Nanobody variants against a DUF86 domain-containing protein

The target is a DUF86 domain-containing protein from Methanoregula.

Target sequence: MHRTTLQFLDDILESIANIEEDTSGITFEDFSKDRRRRDAVIRNFQVIGEAIKNLPMDLKERYPGTDWKKIAGFRDVLTHVYFGIKYSILWDNATNNLPDLKRAIAKILKEETRRERSPAK

Starting nanobody: EVQLVESGGGVVQPGRSLRLSCAASGFTISSYSMHWVRQAPGKGLEWIGNINSRGNTYYNPSLKSLVTISRDDSTNTLYLQMNSLRAEDTAIYYCARIITFFTIEIYWGKGTLVTVSS

Computed backbone of the complex, before any changes:
Amino acid sequence: MHRTTLQFLDDILESIANIEEDTSGITFEDFSKDRRRRDAVIRNFQVIGEAIKNLPMDLKERYPGTDWKKIAGFRDVLTHVYFGIKYSILWDNATNNLPDLKRAIAKILKEETRRERSPAK
Amino acid sequence: EVQLVESGGGVVQPGRSLRLSCAASGFTISSYSMHWVRQAPGKGLEWIGNINSRGNTYYNPSLKSLVTISRDDSTNTLYLQMNSLRAEDTAIYYCARIITFFTIEIYWGKGTLVTVSS
């Protein structure tokens, strides 16, 4: 199965939506006690990271306002964190930093869709 | 250079309250996620909680009712209020600056000893 650049951007948005669903309407305390929910959020950050790694370098260079390297590596950073810090970091990124990524990716998807329809540009 | 210096530790009786301070220099604490972590004798590190750059606080659920984290941006100082202290709260208490925007870098303070004597 082959994926296009637009499919990877869609995968990122779908994974963000899954994280939003798993963090909506609950407290950090509820999140901290729910292993299944925590594991799902971590998995979706992994999917985001893998999708970013598959994006073309020239696309990433067109959108330098997004920190592609830091976001792509976030799941790997989590493997080195122990004691309760992991869950506060996970929660903070899911609830406070992910909305900015969502907006950036949605804008990029729209612009890259336009570019594909107009190959002379 | 980044420096974090904790103070306010000492010997306290069970049931009492204690407020720890963490004086920061070399950076502005309101720009980072600031954390309290403790280590009891012979045990591993235990995360207490944090205050992030937006001012939101999150706590270890096992400690939530006993602790409050705050900061004073004008003095660049982080605080930990601890209530109803127990012998099991005897530990070295560290403040830490932890960068959490899709990465992790940890800068530790020197620690302050709290002994709850029964």

Nothing here is measured: structures and binding outcomes alike are computational predictions.

With Y58A in the nanobody's CDR2 (numbering runs sequentially along each chain), predicted binding stays about where it was. The tyrosine rests against the target's F28 and W91, while alanine reaches only F28. The W91 contact therefore seems dispensable. The starting design remains the running best.

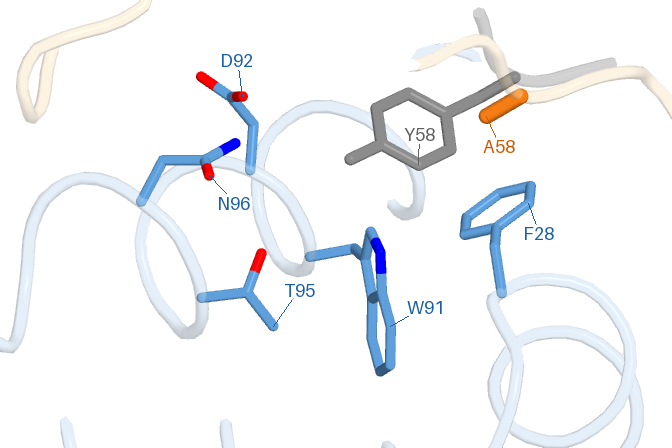
Y58A near target F28 and W91, with the old side chain in gray, the new one in orange and target residues in blue. Dashes in these pictures mark polar contacts in a single prediction; the text goes by what most predictions agree on, which may be fewer bonds.

Versus the running best, the CDR3 variant T103E is probably about as good a binder. Glutamate keeps threonine's contact with target K70 and adds a salt bridge to it. The cost of pulling charges out of water may cancel that gain, and the mutation is not kept.

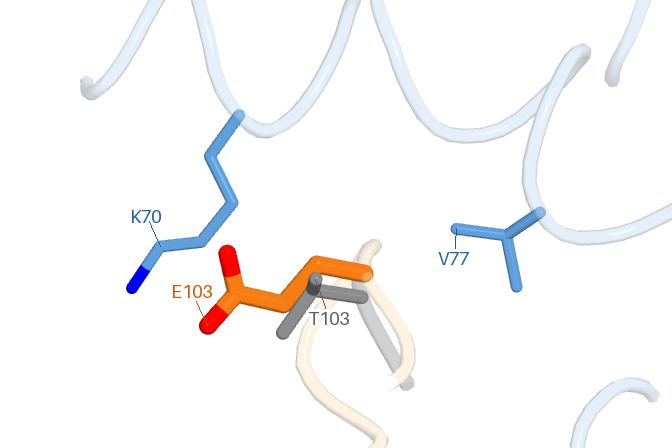
T103E beside target K70 and V77.

I98D, also in CDR3, is predicted to render the binder less potent. Isoleucine lies against target I85, whereas the aspartate variant cannot be placed reliably on the target. A charge is probably a poor partner for that hydrophobic side chain.

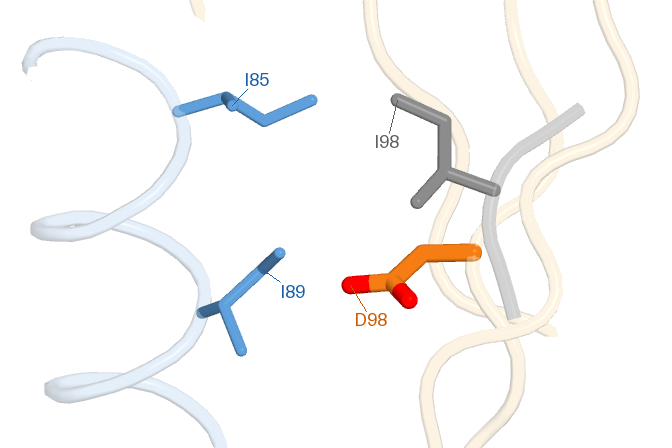
I98D with target I85 and I89.

If the binder takes on R54Y in CDR2 and T100S in CDR3, its engagement with the target will likely be enhanced. Tyrosine still leans on target N96, though arginine's hydrogen bond to that residue's backbone is gone. S100 keeps the backbone hydrogen bond to target N93 and gains contact with I89. Either mutation could be responsible, and both carry forward into the new running best.

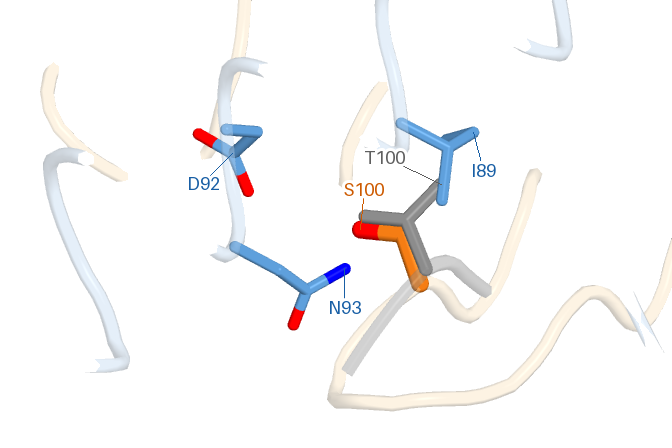
T100S among target I89, D92 and N93.

When it comes to F102S in CDR3, predicted binding gets much worse. Phenylalanine nestles among target F45, K70, I71, F74, N93 and N97, with its backbone hydrogen-bonded to N93. Serine touches only target G73. Its binder neighbors shift too: S100 loses target I89 and N93, and F101 trades target N97 for F74 and V77. The ring appears to anchor the loop.

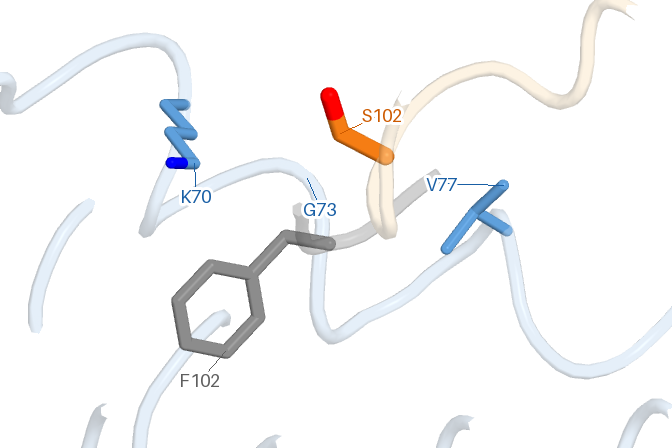
F102S near target K70, G73 and V77, with the old binder laid onto the new pose.

Next to the running best, the CDR3 variant I104M is probably a far weaker binder. Isoleucine sits on a hydrophobic patch of target V77, V81 and I89, and with methionine no dependable bound arrangement emerges. Methionine is hydrophobic too, so that property alone seems insufficient.

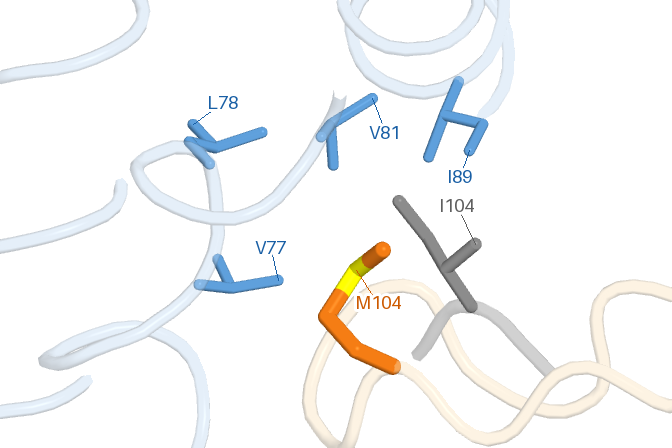
I104M with target V77, L78, V81 and I89.

I104W is expected to make the binder much less potent. Isoleucine's fit against target V77, V81 and I89 gives way to a complex too uncertain to interpret. Tryptophan's double ring may be the wrong shape for this patch.

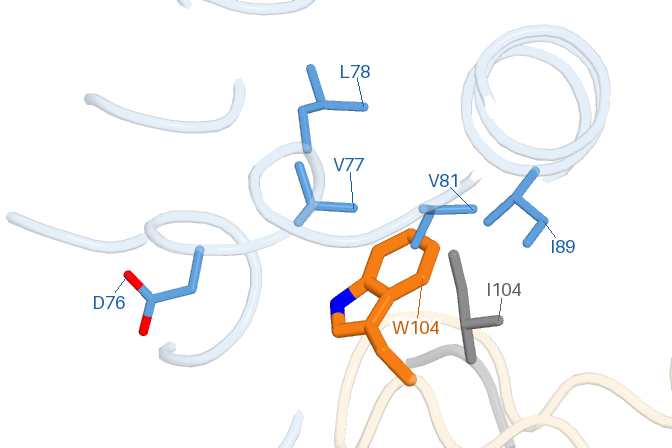
I104W beside target V77, L78, V81 and I89.

If the binder takes on I104Y, its engagement will likely be roughly preserved. Tyrosine keeps target V81 and I89 but loses V77, while the binder's P61 picks up target K33. Since this large ring is tolerated where methionine and tryptophan are not, shape may matter more than size. The running best keeps isoleucine.

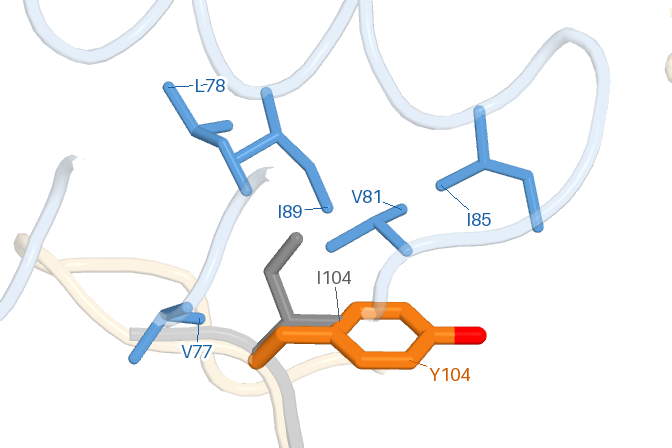
I104Y with target V77, V81, I85 and I89.

With F102Y and I104F together, predicted binding gets far worse. The variant has no trustworthy placement, so neither the pocket around target F74 nor the patch around V81 can be counted as filled. Tyrosine's hydroxyl may suit the largely nonpolar pocket poorly, but the two effects cannot be separated.

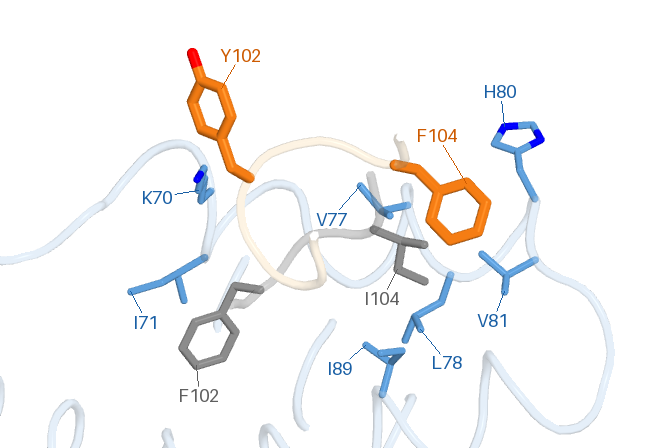
F102Y and I104F laid onto the earlier design's pose, near target K70, I71, V77 and V81.

Versus the running best, the CDR2 variant with N52H and Y58V is probably the weaker binder. Histidine keeps asparagine's hydrogen bond to target D92 and reaches N96, while valine holds target F28 but not W91. Elsewhere, binder S100 gains a hydrogen bond to target D92, binder W47 loses target G84, and binder Y54 loses target N96. These mixed changes do not clearly explain the decline.

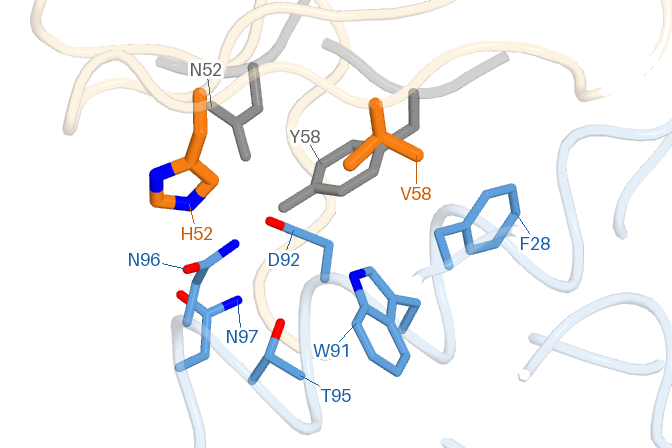
N52H and Y58V with target F28, W91, D92 and N96.

F102N is predicted to leave the binder far less potent. Phenylalanine fills the pocket lined by target F45, I71 and F74, while the asparagine variant finds no convincing way to sit on the target. As with serine, a smaller polar group probably cannot replace the ring.

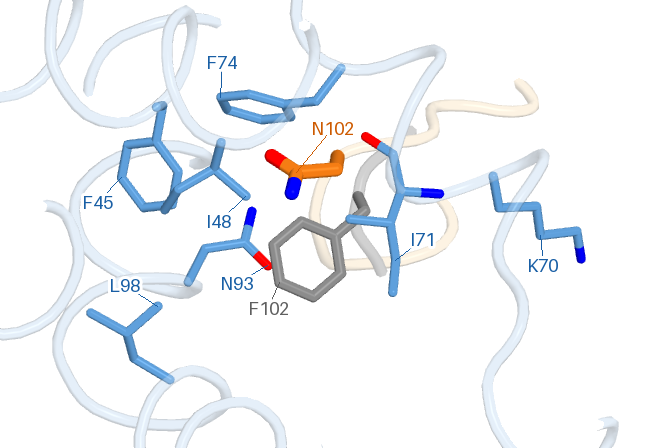
F102N among target F45, I71, F74 and N93.

If the binder takes on F101S and F102Q in CDR3, its engagement will likely be badly impaired. Beforehand, F101 touches target N97 and F102 occupies the pocket; afterward, the binding geometry is uncertain. Losing the pocket ring could be enough, so the importance of F101 remains open.

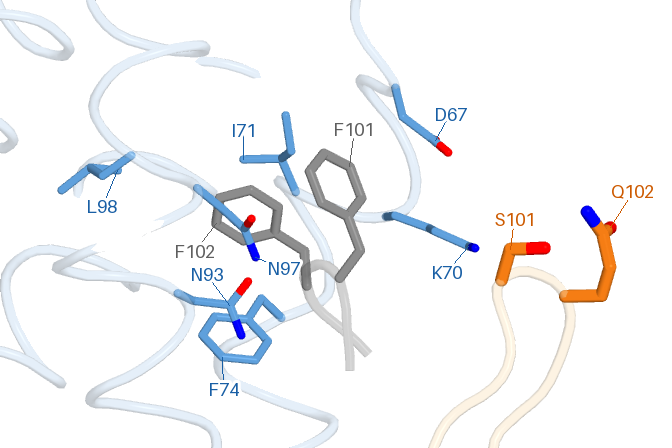
F101S and F102Q laid onto the earlier design's pose, near target I71, F74, N93 and N97.

Now, when it comes to I98V, predicted binding gets much better. Valine is one carbon smaller and only grazes target I85 and I89, where isoleucine presses on I85. The gains appear in the binder's framework: V37 and W47 meet target F83, and P61 meets target K33. Trimming the side chain while keeping it nonpolar, unlike aspartate, may let the framework settle closer. This variant becomes the running best.

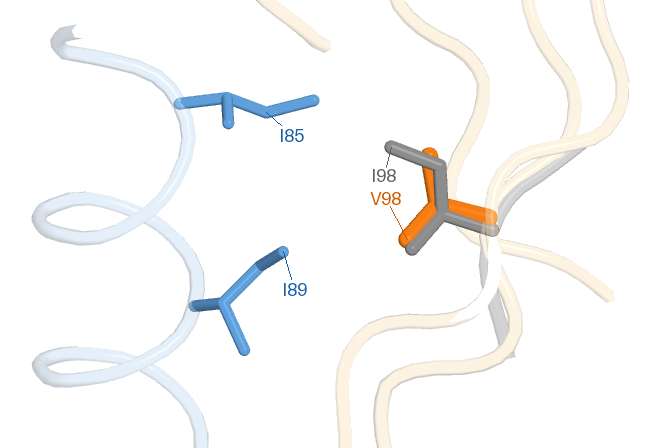
I98V beside target I85 and I89.

Against this running best, the variant with Y54L and F102Q is probably a much weaker binder. Y54 rests on target N96, and F102 fills its pocket, now also touching target L98. Their replacements leave no reliable picture of the complex. The result fits the other polar substitutions at 102, though leucine's share is unknown.

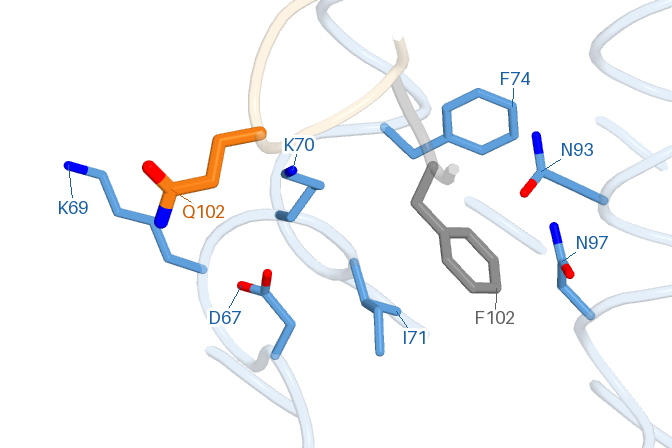
F102Q laid onto the earlier design's pose, near target K70, I71, F74 and N93.

Pairing F102Y with I104Y is expected to render the binder far less potent. Y102 touches only target K70 and G73, giving up the pocket and the backbone hydrogen bond to N93. Y104 keeps target V77 and V81 but loses K86 and I89. Binder F101 moves against target K70, F74 and N93, while binder V37 and T103 lose target F83 and K70, respectively. Because I104Y alone is tolerated in an earlier background, the hydroxyl at 102 is the likelier cause.

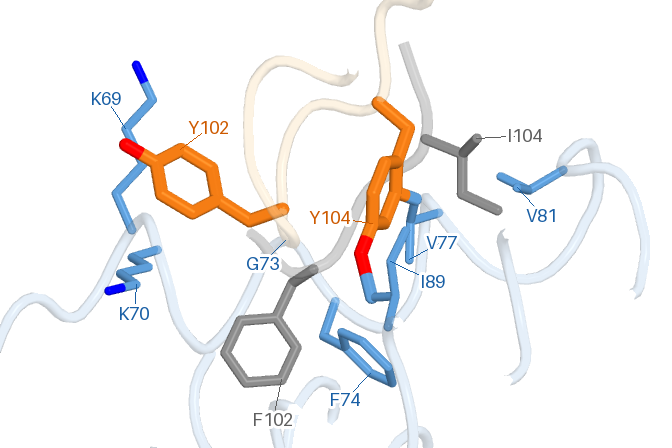
F102Y and I104Y near target K70, G73, V77 and V81, with the old binder laid onto the new pose.

If the binder takes on H35V in CDR1 along with F102N, its engagement will likely be severely impaired. Histidine's contact with target I85 and phenylalanine's seat in the pocket give way to an unresolved binding mode. F102N is already very damaging alone, so this says little about H35V.

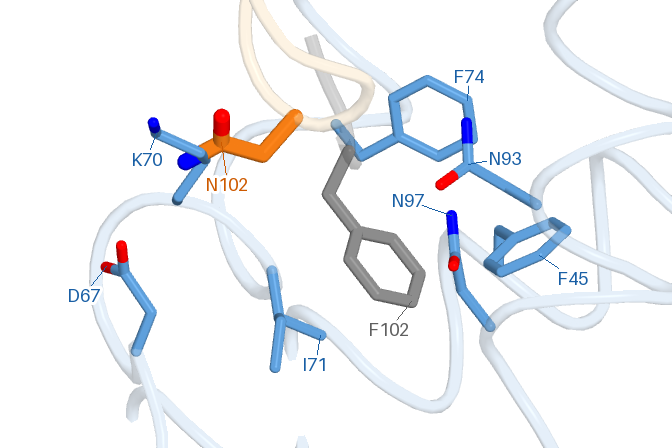
F102N laid onto the earlier design's pose, among target F45, I71, F74 and N97.

The best design overall carries R54Y, I98V and T100S. It is predicted to bind far better than the start, with a confidently modelled interface.

Final nanobody: EVQLVESGGGVVQPGRSLRLSCAASGFTISSYSMHWVRQAPGKGLEWIGNINSYGNTYYNPSLKSLVTISRDDSTNTLYLQMNSLRAEDTAIYYCARVISFFTIEIYWGKGTLVTVSS

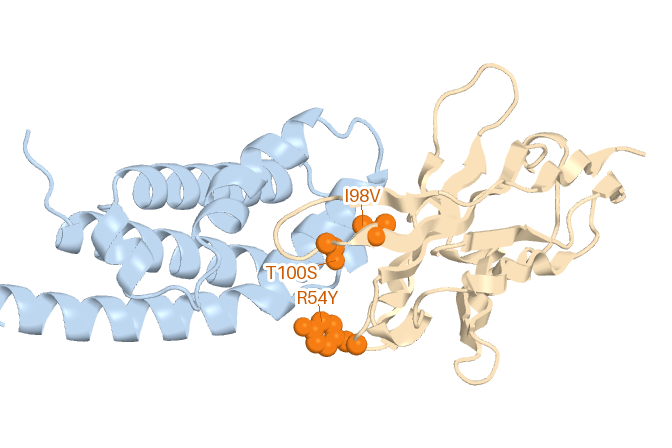
The whole final complex, with the target in pale blue, the binder in pale orange and side chains that differ from the start as orange spheres.

Above all, the predictions favor phenylalanine at binder position 102, with its ring among the target's helical F45, I71 and F74 and its backbone bonded to N93. Every variant that replaces it fares far worse, even those with tyrosine. At 104, they favor isoleucine against target V77, V81 and I89, with tyrosine tolerated. At 98, they favor a small nonpolar valine, which comes with framework residues V37, L45, W47 and W108 gathered around target F83.

Around that core, binder Y54 and S100 are favored as a pair. The best model also keeps binder N52 hydrogen-bonded to target D92 and binder K64 in a salt bridge with target E29, though neither is tested alone. The ring at binder 58 and an added salt bridge from 103 make little predicted difference. The changes to avoid are polar replacements at 102, aspartate at 98, methionine or tryptophan at 104, and N52H combined with Y58V.